Researcher: The target is HAD-superfamily hydrolase, subfamily IA, variant 1: MKTYTNIVFDLDGTLTDPVVGITNSFIYAMEKYGIPVPERSELLKLIGPPPLESFQEIYGLSREEATAAVRYYREFYREKGIFECSVFPGIEDLLKSLNEEGRTLMVATAKVEQFAEIVLEHFGIAKYFTCIAGSDMANTITHKSEIIKATLKRCAITDPEHTVMVGDRMHDILGAKDAGIDSIGILYGYGTREELENAGADLIAESVQDLKRILSPQV

The starting design is an 88-residue minibinder: MKKKKSFFKNFDLELIKEYDKMSLEELEKEALKVIIENSNAFIMVLAVIKLKKEGKGVDSLNREELKEFLKKVVLDMDPEEVLEKAKQ

Folding the sequences together gives this model.
């Protein structure tokens, strides 16, 4: 088991759990637009995809109708929903421990970079990261590999063989492969074991405690 | 230790003051110019536009107030509208 000196984290579903804010934003939008609100458990599948796609593909709205529903979604999201998330239990302790061990910690997220900074500062965990990389304001950078490469470059990382991406979805695993670094798929987020294994994750962590064991072996 | 870079803690105050010297028309053109290539510049340009429309200059806010205002500008932004304008 190698020791990783450089660790890149996804944000949503890996460091933070956005379920409350995202589901509340959907509920608000459905109520405002006039769509029957399902049980909250049925909204969990909407965590991950863009809301526009969810309104079109799952609820059958035309693009024009879905655009209107998304405006309601964003009305709630920007006012309240963006902060209706939590840090997964044990994550801050993990980040602090890794930082004290001298590890370089980074974020690579498909979220607009400035939104990611706001979320991380809100929870007081931005201070643990040397680099926070996300998408541009126009969201034209959407491929995880490009975002991973950007954060590695920004942090001047020169040892990819001791660098790992930690994420909960297949795109994190595939993005790490494309960027030439190892990957750890975590199971406490929103991806399945099958999804992560099929993408070729180098390691699987079942919990935050398991992730800590993998990243901080007895060395 | 490597330097940690947060836009909201480290935004370029001199650049935002340079934007404050521009007219609204010039700022709108500048916003379209930087919308894709420099998200931080784009946010600063939008903040100056918003202040000018309220009859205010950048100097009406101290650094902490300006930081919080920049966060509000980001939170009020619609990324899909930004993308649509960038295609123009």
């Amino acid at each position: 088991m190698k020791t990783y000196t450089n660790i890149v984290f996804d944000l949503d579903g890996t460091l933070t759990d956005p379920v409350v804010g995202i589901t509340n934003s959907f509920i608000y939008a459905m109520e405002k637009y006039g769509i029957p609100v399902p049980e909250r458990s049925e909204l969990l599948k909407l965590i991950g995809p863009p809301p526009l796609e969810s309104f079109q593909e799952i609820y059958g709205l035309s693009r024009e109708e879905a655009t209107a529903a998304v405006r309601y979604y964003r009305e709630f999201y920007r006012e309240k929903g963006i902060f209706e998330c939590s840090v997964f239990p044990g994550i801050e302790d993990l980040l602090k421990s890794l930082n004290e061990e001298g590890r370089t910690l980074m974020v690579a997220t498909a979220k607009v970079e400035q939104f990611a900074e706001i979320v991380l500062e809100h929870f007081g965990i931005a201070k643990y990261f040397t680099c926070i990389a996300g998408s541009d304001m126009a969201n034209t950078i959407t491929h995880k590999s490009e975002i991973i490469k950007a954060t590695l470059k920004r942090c001047a990382i020169t040892d990819p063989e001791h660098t790992v991406m930690v994420g909960d979805r297949m795109h994190d695993i595939l993005g790490a492969k494309d960027a030439g670094i190892d990957s750890i798929g975590i199971l406490y987020g929103y991806g399945t074991r099958e999804e992560l294994e099929n993408a070729g994750a180098d390691l699987i962590a079942e919990s935050v405690q398991d992730l800590k064991r993998i990243l901080s072996p007895q060395v | 230790m490597k330097k940690k870079k947060s836009f909201f803690k480290n935004f370029d105050l001199e650049l935002i003051k340079e934007y404050d010297k521009m007219s609204l028309e010039e700022l709108e053109k500048e916003a379209l110019k930087v919308i894709i290539e420099n998200s931080n510049a784009f946010i600063m340009v939008l903040a100056v536009i918003k202040l000018k429309k309220e009859g205010k200059g950048v100097d009406s806010l101290n650094r902490e107030e300006l930081k919080e205002f920049l966060k509000k500008v980001v939170l009020d932004m619609d990324p899909e509208e930004v993308l649509e304008k960038a295609k123009q």

How does it sit on the target?

Modeller: It has no reliably predicted placement, so I can't assign it any contacts. All the structures and binding effects we discuss come from computation rather than from measurement at the bench. Each design mutates the binder and is compared with the parent sequence, meaning the best one so far.

Researcher: What happens with p.Lys71Ile and p.Pro79Ser together?

Modeller: The pair is predicted to weaken binding. It removes a positive charge from the binder's fourth helix and replaces a rigid ring in the fifth with a small polar group. Neither design has a dependable pose, so contacts can't explain the result. The parent sequence stays.

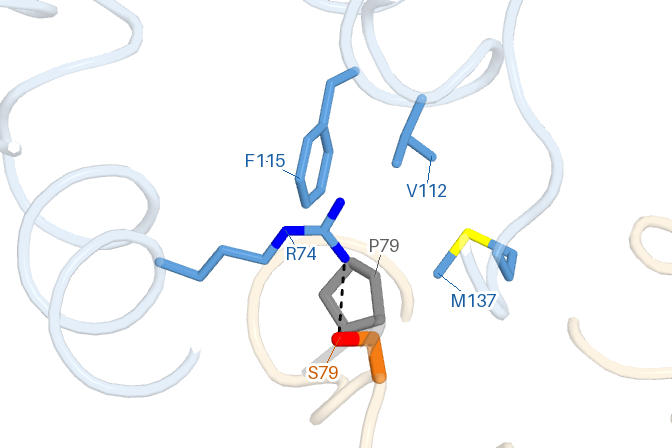
Close-up of p.Pro79Ser, with the old side chain gray, the new one orange, and target Arg74, Val112, Phe115 and Met137 blue. Here and below, any dashes link polar atoms that lie close in one sampled model; the description keeps to bonds found in a majority of the models.

Researcher: And p.Lys71Ile alone?

Modeller: It is also disfavored by the calculation. The placement is still uncertain, but this design shows that trading the lysine for a branched hydrophobic residue carries a cost by itself. It isn't kept.

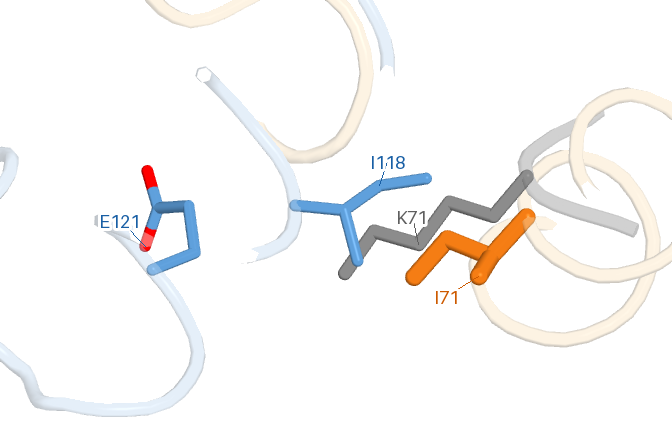
The mutation p.Lys71Ile beside target Ile118 and Glu121.

Researcher: How about p.Ile43Thr, p.Lys71Glu and p.Asp76Gly?

Modeller: That combination is expected to reduce affinity. The binder's third helix becomes more polar, while the fourth has one charge reversed and another replaced by flexible glycine. With no trustworthy pose, I can't divide the blame. The starting design remains the parent sequence.

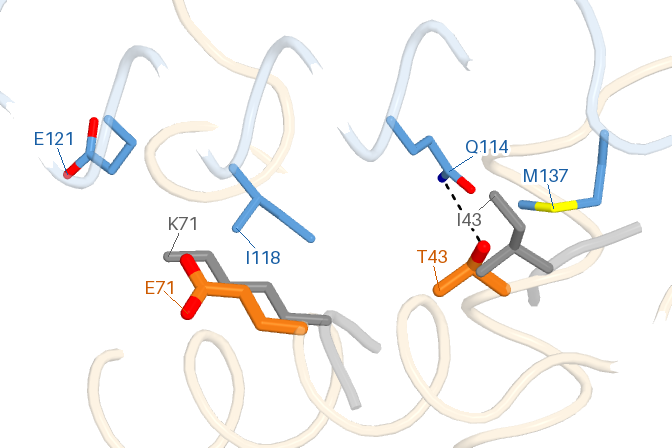
The mutations p.Ile43Thr and p.Lys71Glu with target Gln114, Ile118, Glu121 and Met137.

Researcher: What do p.Leu46Glu and p.Pro79Gln do?

Modeller: Together they are predicted to strengthen binding greatly, and both enter the parent sequence. The binder now takes a defined position, with its Gln79 against target Phe115. Its Glu46, in the third helix, makes no lasting contact with the target. Any contribution from that glutamate is presumably indirect, perhaps through how the binder's helices arrange themselves.

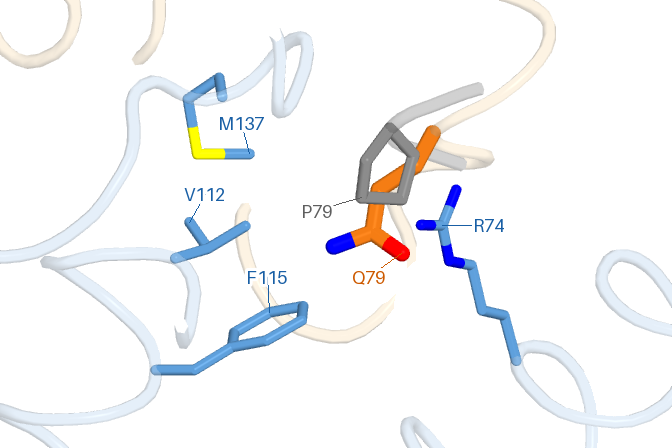
The mutation p.Pro79Gln among target Arg74, Val112, Phe115 and Met137.

Researcher: What about p.Lys9Glu with p.Gln79Pro, which restores the proline?

Modeller: This pair is computed to be favorable and is carried forward. Binder Pro79 rests against target Val112 as well as Phe115, a hydrophobic patch that plausibly suits its ring. Binder Lys9 only grazed target Glu121, and Glu9 now puts a like charge near it, which looks unhelpful. Elsewhere, binder Leu83 gains contact with target Ala138, while binder Ser39 loses its packing with target Met137 and binder Asp78 its salt bridge to target Arg71. Since the pose survives without the glutamine, I suspect Glu46 mattered in the previous design, though it is never tested alone.

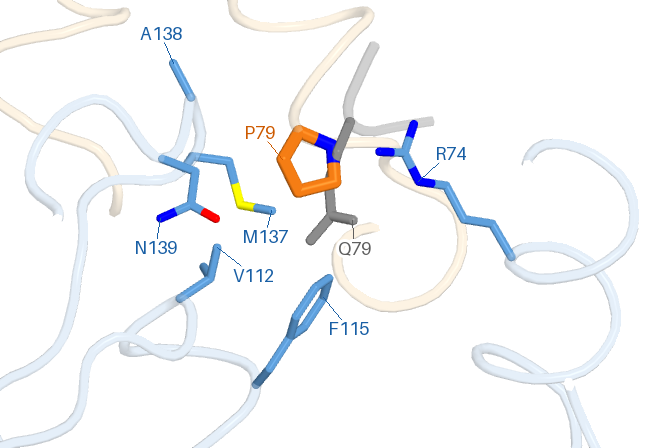
The mutation p.Gln79Pro with target Val112, Phe115, Met137 and Ala138.

Researcher: How does p.Phe8Ile fare?

Modeller: It is expected to reduce affinity sharply, so the phenylalanine stays. From a loop near the binder's N-terminus, Phe8 lies across target Gln114, Glu117 and Ile118, whereas isoleucine only brushes the latter two. The salt bridge from binder Lys71 to target Glu121 also goes, as does the contact of binder Pro79 with target Phe115. The broad, flat ring probably helps seat the binder on this target helix.

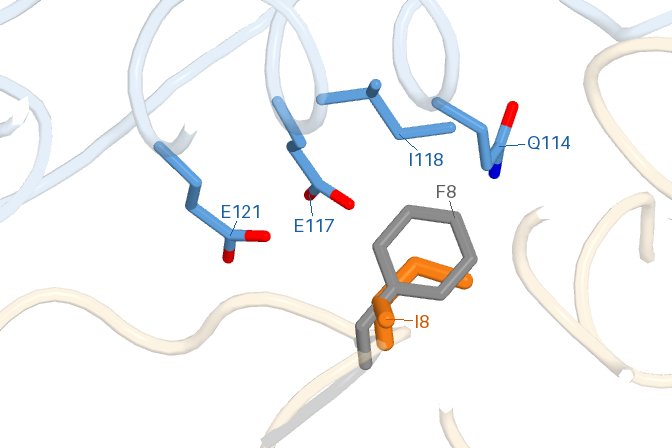
The mutation p.Phe8Ile beside target Gln114, Glu117, Ile118 and Glu121.

Researcher: And p.Lys3Val?

Modeller: The calculation disfavors it, and it is dropped. Binder Lys3, in a loop, leans against target Lys127, while valine keeps no stable contact. Lysine's long hydrocarbon stem can pack as well as carry a charge, and valine may simply be too short.

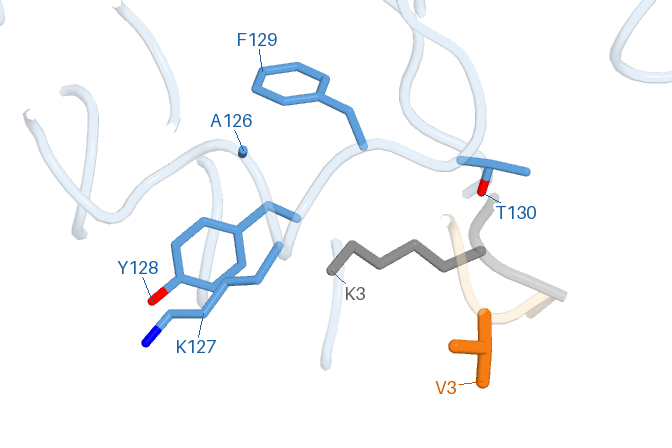
The mutation p.Lys3Val near target Ala126 through Thr130.

Researcher: What comes of p.Met1Gln with p.Ser39Tyr?

Modeller: They are computed to be strongly unfavorable, and the parent sequence holds. Binder Met1 only skimmed target Thr104 and Thr130, but Ser39, in the binder's third helix, hydrogen-bonded to the backbone of target Met137. The variant can't be placed reliably. Tyrosine may be too bulky to put its hydroxyl where serine's was, although this pair doesn't isolate it.

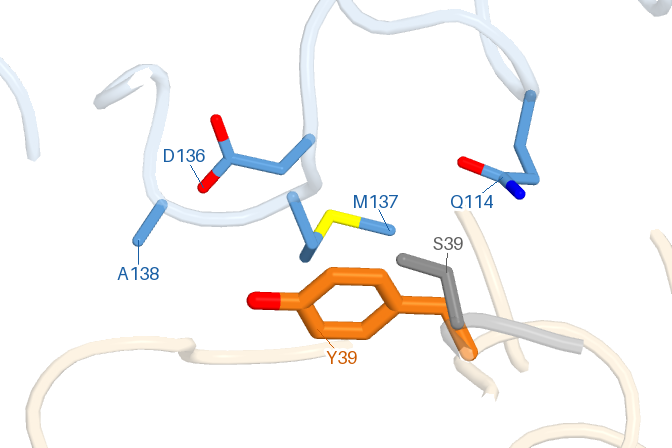
The mutation p.Ser39Tyr with target Gln114, Asp136, Met137 and Ala138.

Researcher: What about p.Lys71His and p.Val82Asp?

Modeller: They are predicted to weaken binding greatly, and neither is kept. Binder His71 still meets target Ile118 but lacks the lysine's salt bridge to target Glu121. In the fifth helix, binder Val82 nestled against target Met137 and Ala138, and aspartate holds no contact there. Binder Leu75 shifts from target Phe83 toward target Arg78 and Phe115, and binder Pro79 leaves Phe115. The lost charge pair, the lost hydrophobic contact or both could be responsible.

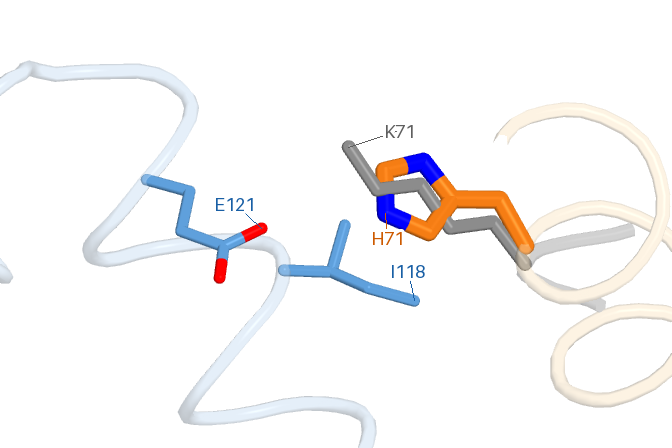
The mutation p.Lys71His beside target Ile118 and Glu121.

Researcher: How does p.Leu75Asp do?

Modeller: It is heavily disfavored by the calculation, so leucine remains. From the fourth helix, binder Leu75 sits against target Ile82, Phe83 and Ile118, and with aspartate the binder has no settled pose. The likely reason is that a carboxylate would have to shed water against hydrophobic side chains that offer nothing in return.

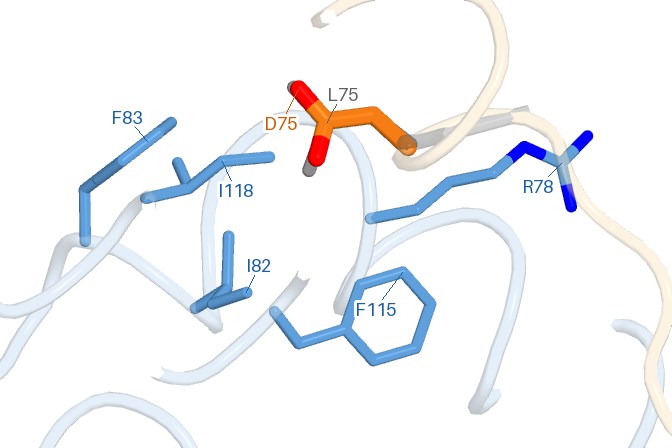
The p.Leu75Asp variant laid onto the parent sequence's pose, with target Arg78, Ile82, Phe83, Phe115 and Ile118.

Researcher: And p.Asp78Glu with p.Glu80Asp?

Modeller: The swap is expected to reduce affinity substantially and isn't adopted. Binder Asp78, in the loop before the fifth helix, formed a salt bridge with target Arg74, which binder Glu80 touched only lightly. Both charges survive, yet the placement becomes uncertain. Side-chain length or local backbone preference may matter here, so preserving charge is no guarantee.

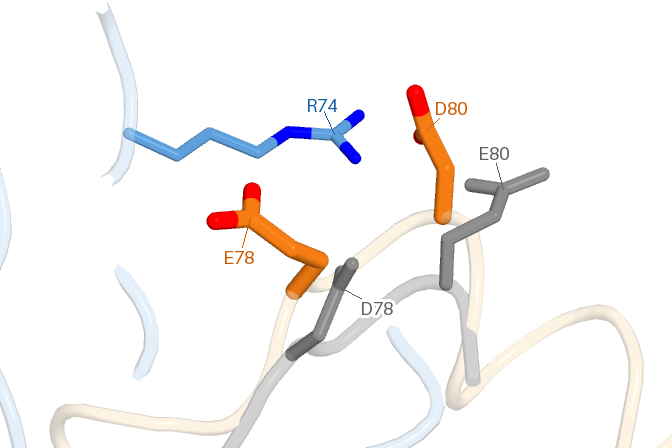
The mutations p.Asp78Glu and p.Glu80Asp beside target Arg74.

Researcher: What happens with p.Phe8Pro and p.Val82Ala?

Modeller: This design is computed to be highly unfavorable and is set aside. It has no dependable pose. Proline removes the aromatic ring that covered target Gln114, Glu117 and Ile118, while alanine offers less surface to target Met137 and Ala138. The earlier isoleucine variant makes the loss of binder Phe8 a likely cause, but both mutations could contribute.

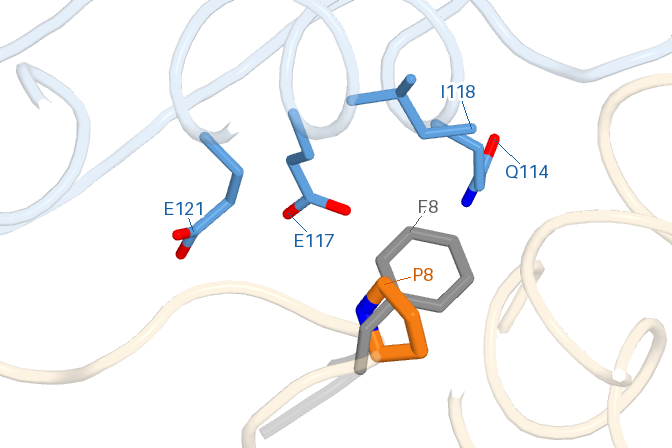
The mutation p.Phe8Pro with target Gln114, Glu117, Ile118 and Glu121.

Researcher: How about p.Asn38Asp?

Modeller: It is expected to enhance affinity and joins the parent sequence. Neither residue at this binder loop position steadily touches the target, so direct contacts don't explain the gain. Elsewhere, binder Lys3 gains a hydrogen bond to the backbone of target Lys127, and binder Val74 reaches target Met137. An aspartate just before a helix can stabilize its first turn, which might apply to the third helix here.

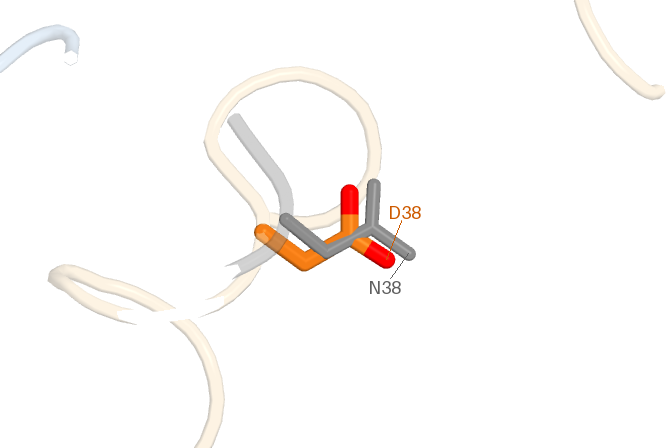
The mutation p.Asn38Asp, with no target residue near enough to draw.

Researcher: What do p.Met1Gln and p.Lys2Glu do?

Modeller: Predicted binding is essentially unchanged, and the parent sequence stays. Binder Gln1 rests on target Thr104, which methionine only grazed, and binder position 2 brushes target Thr130 with either charge. This tip seems tolerant, which points to the tyrosine as the likelier problem when p.Met1Gln came with p.Ser39Tyr.

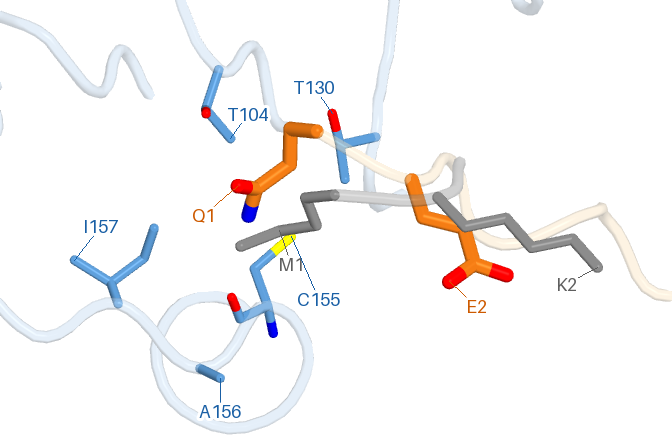
The mutations p.Met1Gln and p.Lys2Glu near target Thr104 and Thr130.

Researcher: And p.Phe42Ile, p.Pro79Asn and p.Leu83Ala?

Modeller: The calculation strongly disfavors the set, and it is discarded. Binder Ile42, in the third helix, keeps the contact with target Met137. Binder Asn79 trades proline's packing against target Val112 and Phe115 for a hydrogen bond to the Met137 backbone, and binder Ala83 scarcely reaches target Ala138. Packing is also lost between binder Val74 and target Met137, and between binder Asp78 and target Arg74. The new hydrogen bond apparently can't repay the lost surface contact.

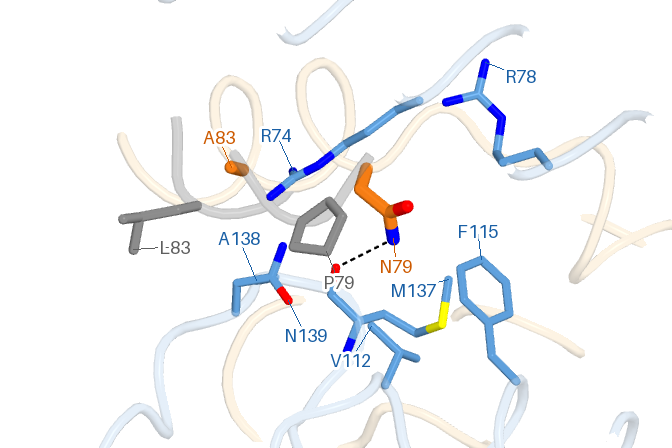
The mutations p.Pro79Asn and p.Leu83Ala with target Val112, Phe115, Met137 and Ala138.

Researcher: What about p.Ile43Gln with p.Asp78Tyr?

Modeller: They are predicted to weaken binding severely, so neither is retained. Binder Ile43 lay against target Gln114 and Met137, and binder Asp78 paired with target Arg74. The variant has no reliable placement. A polar amide may suit the methionine poorly, or tyrosine may crowd the binder loop, and I can't separate the two.

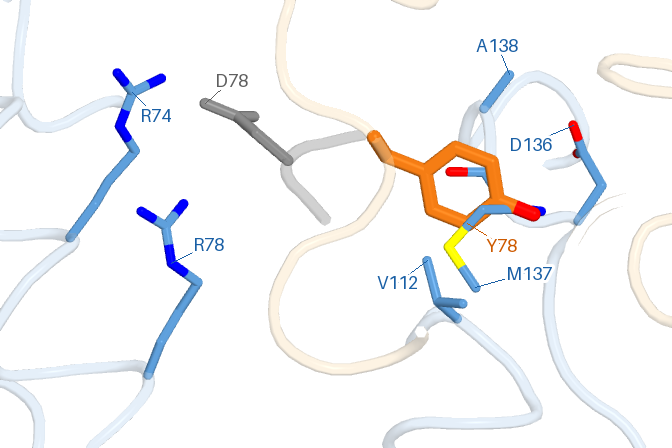
The variant carrying p.Asp78Tyr laid onto the parent sequence's pose, with target Arg74, Arg78, Val112 and Met137.

Researcher: How do p.Phe7Ile and p.Val74Phe fare?

Modeller: They are expected to reduce affinity greatly, leaving the parent sequence in place. In the N-terminal loop, binder Phe7 made a backbone hydrogen bond to target Glu117, which Ile7 merely skims. In the fourth helix, binder Phe74 keeps valine's contacts with target Gln114, Phe115, Ile118 and Met137 and adds Val112. Other contacts appear too, including a salt bridge from binder Asp78 to target Arg71. However, binder Phe8 loses target Glu117, binder Ser39 its hydrogen bond to target Met137, and binder Lys71 its contact with target Ile118. The larger ring may wedge the surfaces out of alignment, though it isn't tested alone.

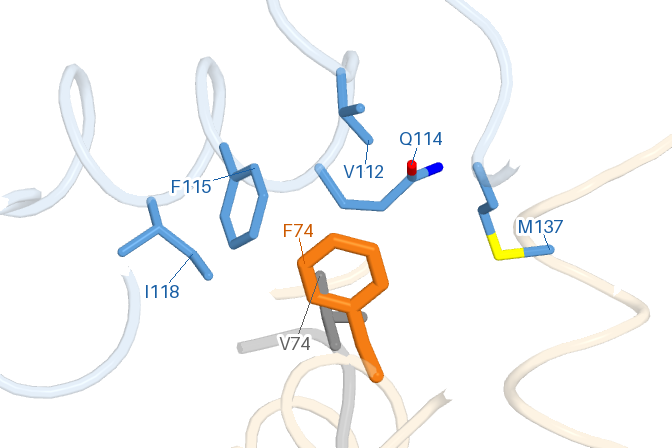
The mutation p.Val74Phe among target Val112, Gln114, Phe115, Ile118 and Met137.

Researcher: What happens with p.Phe42Leu, p.Asp78Asn and p.Leu83Asn?

Modeller: This set is favored by the calculation and becomes the parent sequence. Binder Leu42 still meets target Met137, and binder Asn83 replaces leucine's packing against target Ala138 with a hydrogen bond to its backbone. Binder Asn78 stays against target Arg74 without the salt bridge, which binder Glu80 takes over while also touching target Val70. Binder Glu81 pairs with target Arg71. The rearranged polar contacts may explain the gain, but no single mutation can be credited.

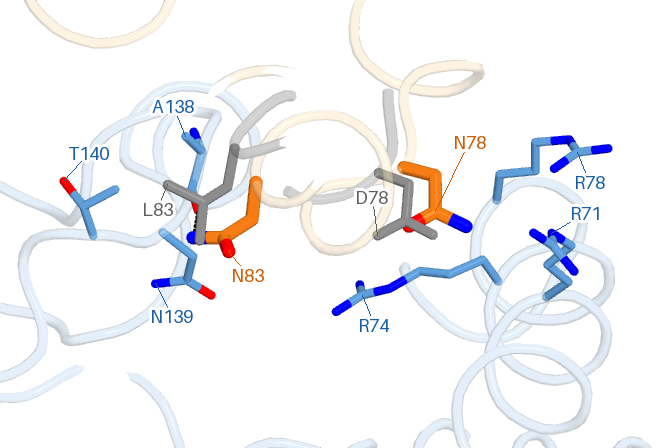
The mutations p.Asp78Asn and p.Leu83Asn with target Arg71, Arg74, Arg78 and Ala138.

Researcher: Which design is best overall?

Modeller: That one, which is predicted to bind far more strongly than the start. It carries p.Lys9Glu, p.Asn38Asp, p.Phe42Leu, p.Leu46Glu, p.Asp78Asn and p.Leu83Asn, and its sequence is: MKKKKSFFENFDLELIKEYDKMSLEELEKEALKVIIEDSNALIMVEAVIKLKKEGKGVDSLNREELKEFLKKVVLDMNPEEVNEKAKQ

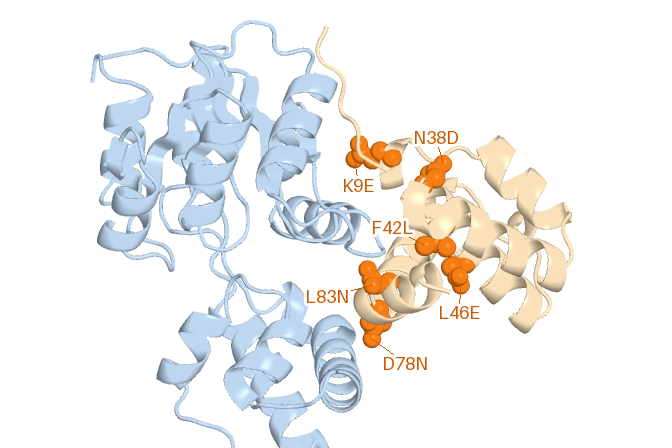
The whole final complex, with the target pale blue, the binder pale orange and side chains that differ from the start as orange spheres.

Researcher: So what does this target want from a binder?

Modeller: The predictions favor a closely fitted hydrophobic center. On the binder, that means aromatic Phe8 across target Gln114, Glu117 and Ile118, nonpolar Leu75 against target Ile82 and Ile118, and compact Val74 and Pro79 by target Phe115. Binder Leu42, Ile43, Met77 and Val82 gather around target Met137, whose backbone takes a hydrogen bond from the binder's small Ser39.

Around that center they mostly favor complementary charges: binder Lys71 for target Glu121, and binder Asp76, Glu80, Glu81 and Glu84 for target Arg78, Arg74, Arg71 and Arg63 respectively. The match is imperfect, since binder Glu9 and Lys87 remain near like charges. Away from the interface, binder Asp38 is favored, and probably Glu46.

They argue against putting charge into the hydrophobic contacts or removing the ring at binder position 8. Less certainly, because those mutations came in combinations, they also discourage bulk at binder positions 39, 74 and 78.